Biochemist: The target is the probable endolytic peptidoglycan transglycosylase RlpA from the Cyanobacteriota/Melainabacteria group: MHFSGAASWYGGKFNGRKTSDGTVFDEKNLTAAHRSLPFGTRLLVMNRKTGDSCVVKVNDRGPFVDGRVIDLSKAAAKQLNMIGSGVATVDCLVLDGQ

The starting binder is a nanobody, numbered sequentially along its chain: EVQLVESGGGLVQAGESLRLSCAASGSVFNIEVRGWYRQPPGKQREGVAAINRKDRALYAESVKGRFAISKANAKNTVYLQMNSLRPEDTAVYYCKVYKRDRDYWGQGTQVTVSS

Structural biologist: Every structure and binding change here comes from a model's prediction of the interface, not from measurement.

Biochemist: Is L to G at binder position 58 favourable or unfavourable?

Structural biologist: Unfavourable, the model predicts. L58, in CDR2, rests against the target's L44, M46, D91 and L93. Glycine only grazes M46 and L93, probably leaving this largely hydrophobic patch uncovered. Binder N52 gains a hydrogen bond to target V94's backbone, but binder R56 loses target L93.

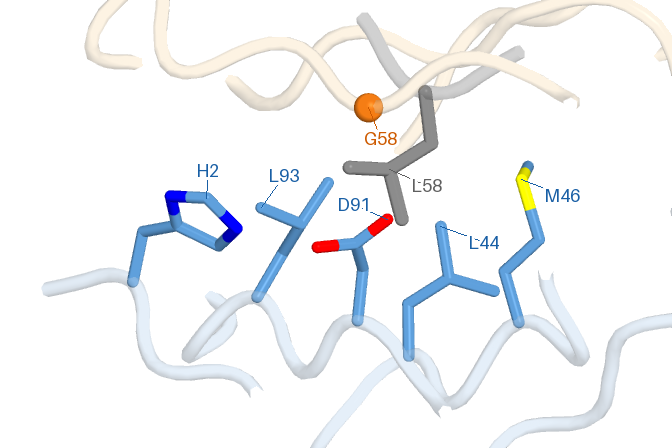
L to G at position 58 near target L44, M46, D91 and L93, with the old side chain gray, the new orange and target residues blue. Only one of the repeated predictions is pictured each time, with dashes for its possible hydrogen bonds; the text follows the consensus of the predictions, so the two can differ.

Biochemist: With E to D at position 32 and R to I at 53, does the binder hold on differently?

Structural biologist: It is predicted to lose hold badly, with no reliable pose. E32, in CDR1, forms a salt bridge with target R42, while R53, in CDR2, brushes target D96. Aspartate may be too short for that bridge, but either substitution could be responsible.

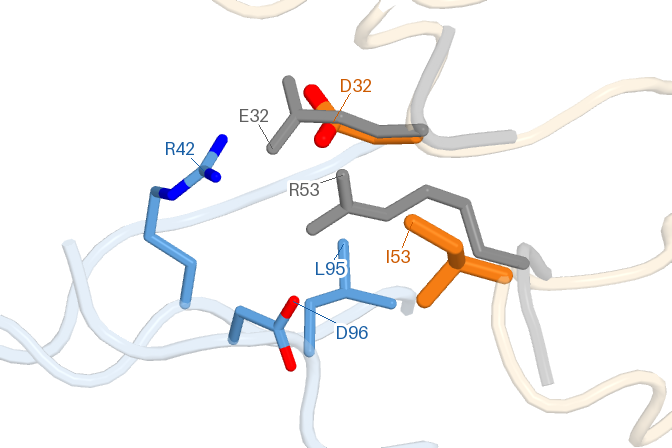
Substitutions E to D at 32 and R to I at 53, overlaid on the parent pose near target R42, L95 and D96.

Biochemist: Is binding lower or higher after Y to R at position 59?

Structural biologist: Lower, as modelled. Both side chains only skim target M46 from CDR2, so the contacts don't explain the drop.

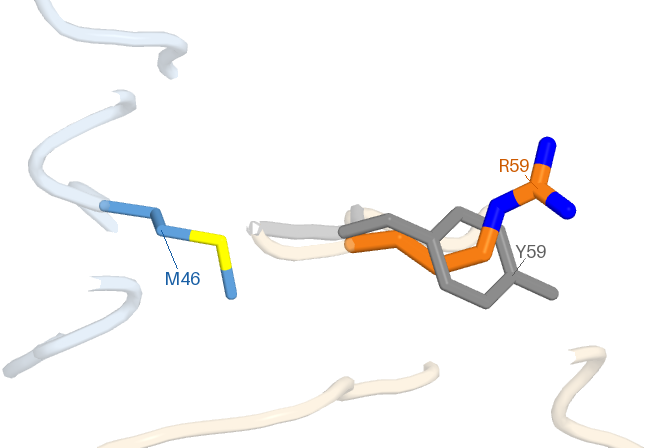
Y to R at position 59, beside target M46.

Biochemist: Is R to M at position 34, with R to D at 102, favourable?

Structural biologist: Strongly unfavourable in the prediction, which finds no dependable pose. Neither arginine, in CDR1 and CDR3 respectively, steadily contacts the target. Losing two positive charges and adding a negative one might matter, but the cause is unclear.

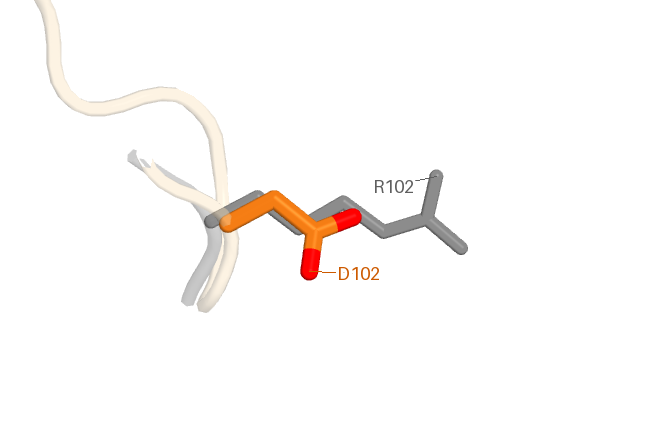
R to D at position 102, overlaid on the parent pose, with no target residue close enough to draw.

Biochemist: Does A to H at position 50 change the binder's hold?

Structural biologist: Yes, the predicted hold is far weaker. The CDR2 alanine lightly touches target L44 and M46. Histidine presses against both and hydrogen-bonds to target S53, but the binder shifts, suggesting the ring doesn't fit the original arrangement.

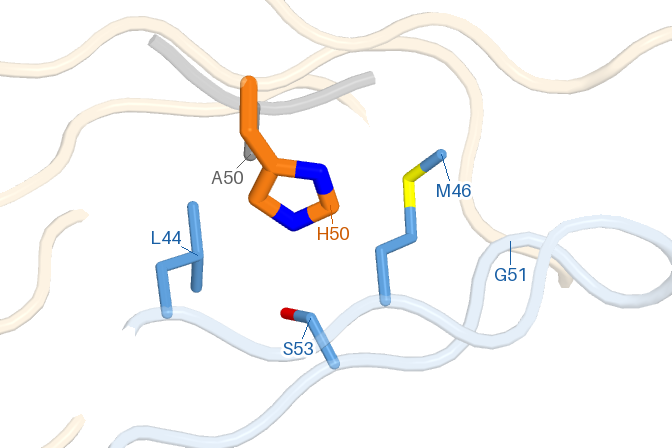
A to H at position 50, among target L44, M46, G51 and S53.

Biochemist: Does binding fall or rise after K to H at position 54?

Structural biologist: Neither; it is computed to be essentially the same. The CDR2 lysine just reaches target D96. Histidine lies against it and forms a hydrogen bond, apparently to little benefit.

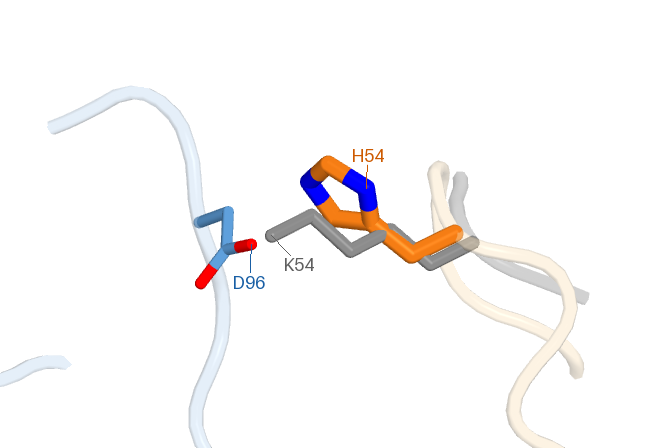
K to H at position 54, beside target D96.

Biochemist: How favourable is L to Y at position 58 with Y to V at 59?

Structural biologist: Very unfavourable by prediction, with no trustworthy pose. Tyrosine may be too bulky for leucine's place on the target's hydrophobic patch, though the loss of Y59, near target M46, could also contribute.

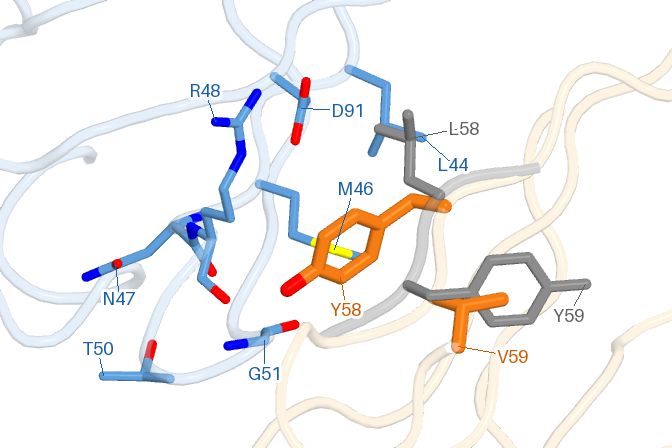
Substitutions L to Y at 58 and Y to V at 59, overlaid on the parent pose near target L44, M46 and D91.

Biochemist: Does the binder hold differently with K to R at position 96?

Structural biologist: Not really, according to the model. The CDR3 lysine grazes target S53. Arginine hydrogen-bonds to it, but the binder's framework Y37 loses its own bond to that serine, so the exchange may cancel out.

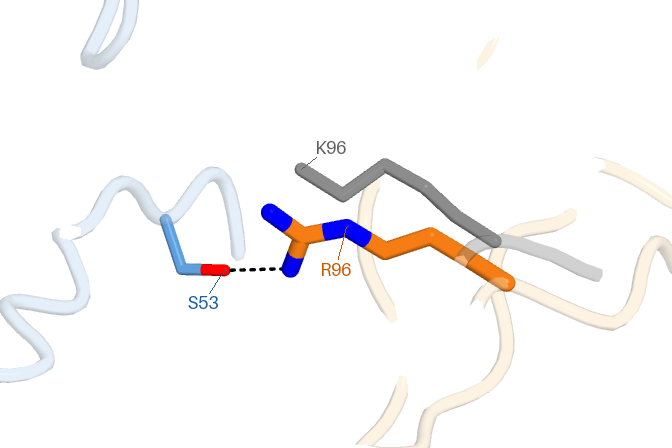
K to R at position 96, beside target S53.

Biochemist: Is binding lower or higher after L to K at position 58?

Structural biologist: Predicted binding is far lower, and the pose becomes uncertain. Although target D91 is nearby, burying a charge against target L44, M46 and L93 is probably costly.

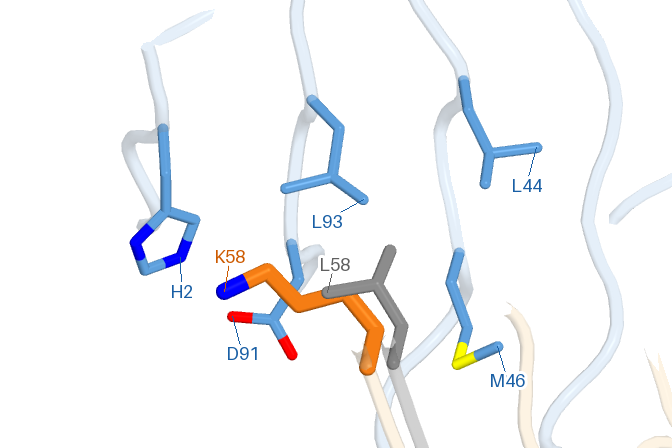
L to K at position 58, near target L44, M46, D91 and L93.

Biochemist: And L to F at position 58, favourable or unfavourable?

Structural biologist: Strongly unfavourable, with no pose predicted confidently. Phenylalanine is hydrophobic like leucine, but larger and flat. Taken with the other variants here, this suggests that the patch selects for shape as well as hydrophobicity.

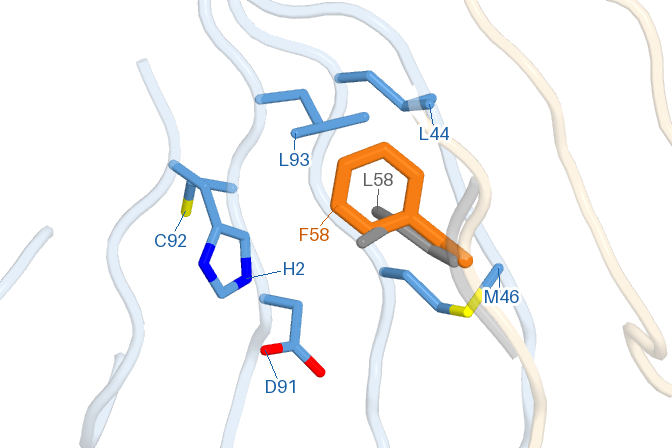
L to F at position 58, overlaid on the parent pose near target L44, M46, D91 and L93.

Biochemist: Does R to V at position 53 alter the hold?

Structural biologist: Yes, the modelled hold weakens sharply, leaving no reliable pose. Arginine's slight contact with target D96 hardly explains that, although charge attraction may matter. Both designs with a branched hydrophobic residue here lose the pose, so E to D at 32 need not have caused the earlier loss.

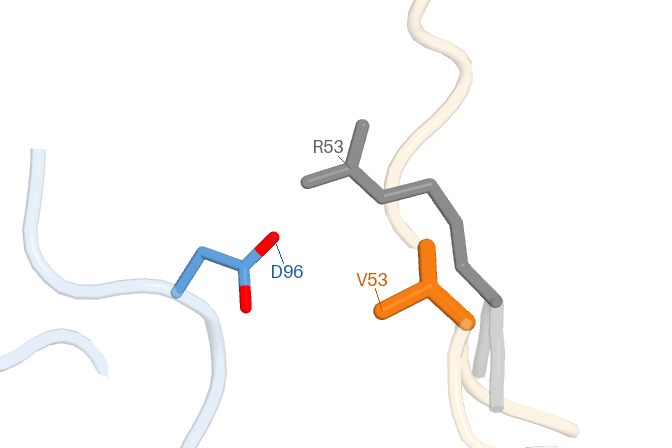
R to V at position 53, overlaid on the parent pose near target D96.

Biochemist: Is binding lower or higher after Y to R at position 98?

Structural biologist: Essentially the same, the model says. The CDR3 tyrosine leans on target V55, whereas arginine sits near the similarly charged target R42. New contacts may compensate: binder K54 meets target Q98, and binder R100's backbone hydrogen-bonds to target R42.

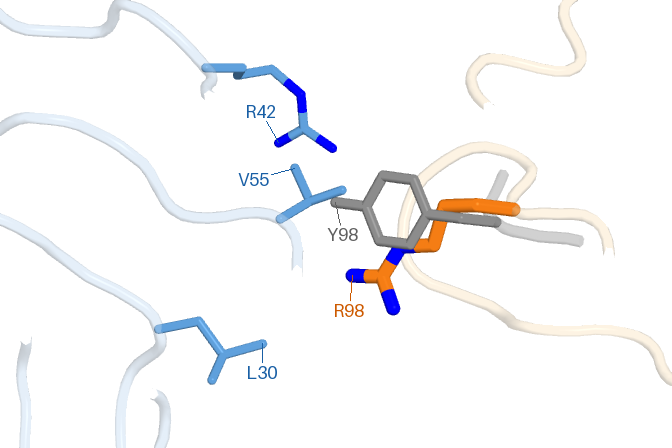
Y to R at position 98, near target L30, R42 and V55.

Biochemist: Is Y to D at position 98, with R to K at 102, favourable?

Structural biologist: Favourable, as predicted, and this becomes the parent sequence. Aspartate keeps the contact with target V55, while position 102 still has no steady partner. Binder E32 now nestles against target R42 and L95, and binder R100's backbone bonds to R42. Neither substitution can be credited alone.

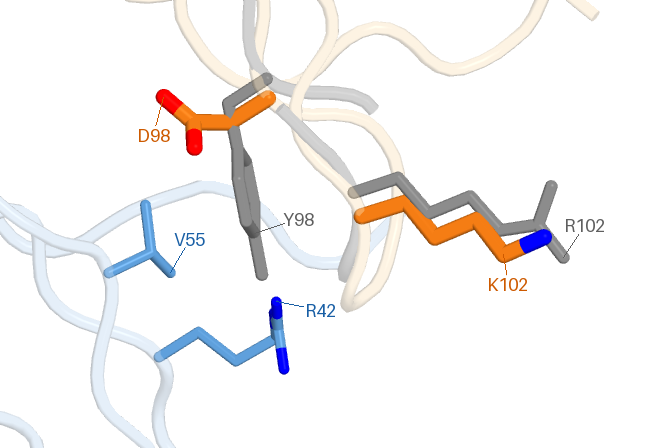
Substitutions Y to D at 98 and R to K at 102, with target R42 and V55.

Biochemist: Does that parent hold on differently with K to Q at position 54?

Structural biologist: Yes, it is expected to hold on better, so glutamine joins the parent sequence. Lysine now forms a salt bridge with target D96, whereas glutamine has no steady contact. The contacts don't account for the gain.

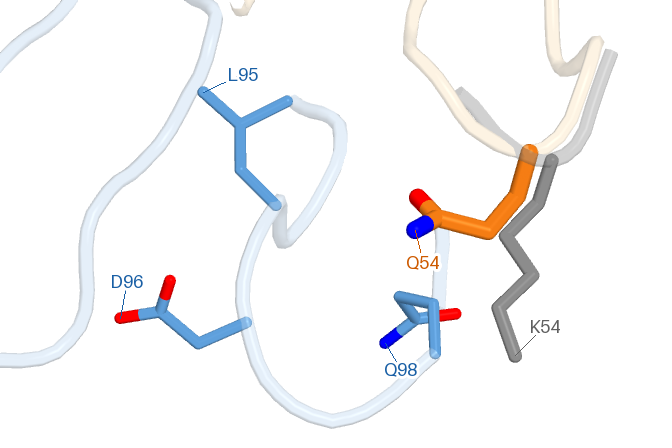
K to Q at position 54, near target L95, D96 and Q98.

Biochemist: Is binding lower or higher after D back to Y at position 98?

Structural biologist: Neither; the prediction is about level, and D98 stays. Both residues rest on target V55, and with tyrosine, binder R100 no longer sits near target R42's like charge. Aspartate therefore seems dispensable in this background.

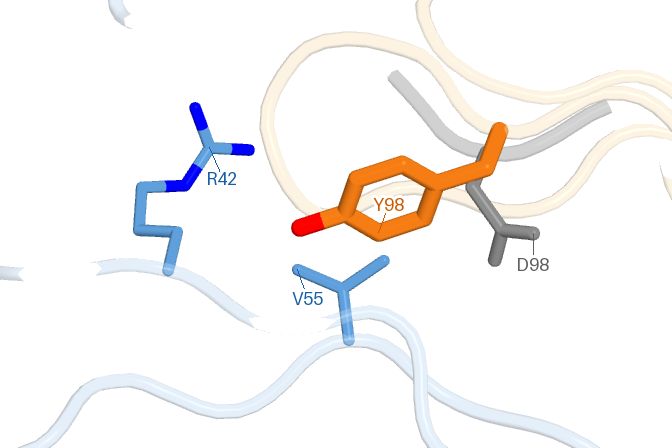
D to Y at position 98, near target R42 and V55.

Biochemist: Is N to I at position 52 favourable or unfavourable?

Structural biologist: Favourable in the model, giving a new parent sequence. The CDR2 asparagine only brushes target L93, V94 and L95. Isoleucine settles against target L44, L93 and L95, plausibly a better match for three leucines than a polar amide. Binder R53 also gains a salt bridge with target D96, Q54 a hydrogen bond to target V94's backbone, and G47 a backbone hydrogen bond to target D52.

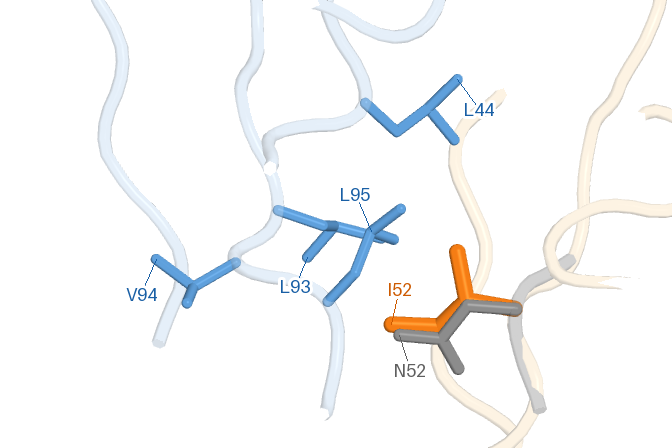
N to I at position 52, among target L44, L93, V94 and L95.

Biochemist: With Y to Q at position 59 and R to G at 100, does the hold change?

Structural biologist: Yes, its predicted hold weakens. Position 59 still skims target M46, and glycine removes a CDR3 charge near target R42. However, binder G47 loses its bond to target D52, and Q54 loses target V94 and D96. The two substitutions' effects can't be separated.

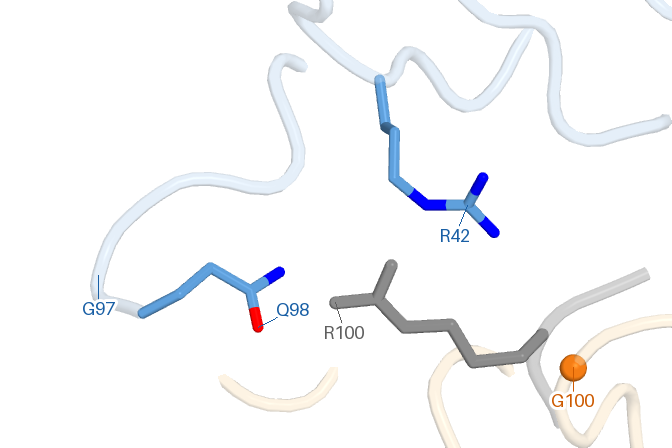
R to G at position 100, near target R42, G97 and Q98.

Biochemist: Which design is best overall?

Structural biologist: The one carrying I52, Q54, D98 and K102, with a confidently modelled interface and far better predicted binding than the start: EVQLVESGGGLVQAGESLRLSCAASGSVFNIEVRGWYRQPPGKQREGVAAIIRQDRALYAESVKGRFAISKANAKNTVYLQMNSLRPEDTAVYYCKVDKRDKDYWGQGTQVTVSS

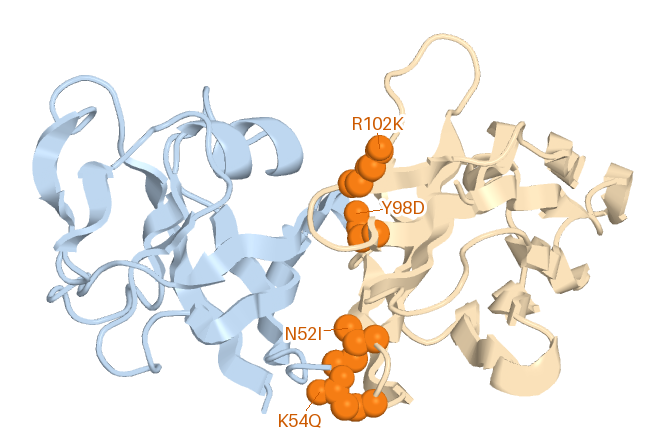
The final complex, with the target pale blue, the binder pale orange and side chains that differ from the start as orange spheres.

Biochemist: What does this target want from a binder?

Structural biologist: The predictions favour aliphatic side chains over its L44, M46, L93 and L95: leucine at binder position 58 and isoleucine at 52, flanked by V33 and R56. Around that core, binder E32 pairs with target R42 and binder R53 with target D96, while neutral Q54 bonds to target V94's backbone. The binder's framework Y37, G47 and E61 hydrogen-bond along target residues 48 to 53, largely through backbone atoms.

The model favours keeping alanine at binder position 50 and tyrosine at 59, while 96 and 98 tolerate some change. It disfavours glycine, lysine or an aromatic ring at 58, histidine at 50, and a branched hydrophobic residue at 53. An added hydrogen bond alone is no assurance of better predicted binding.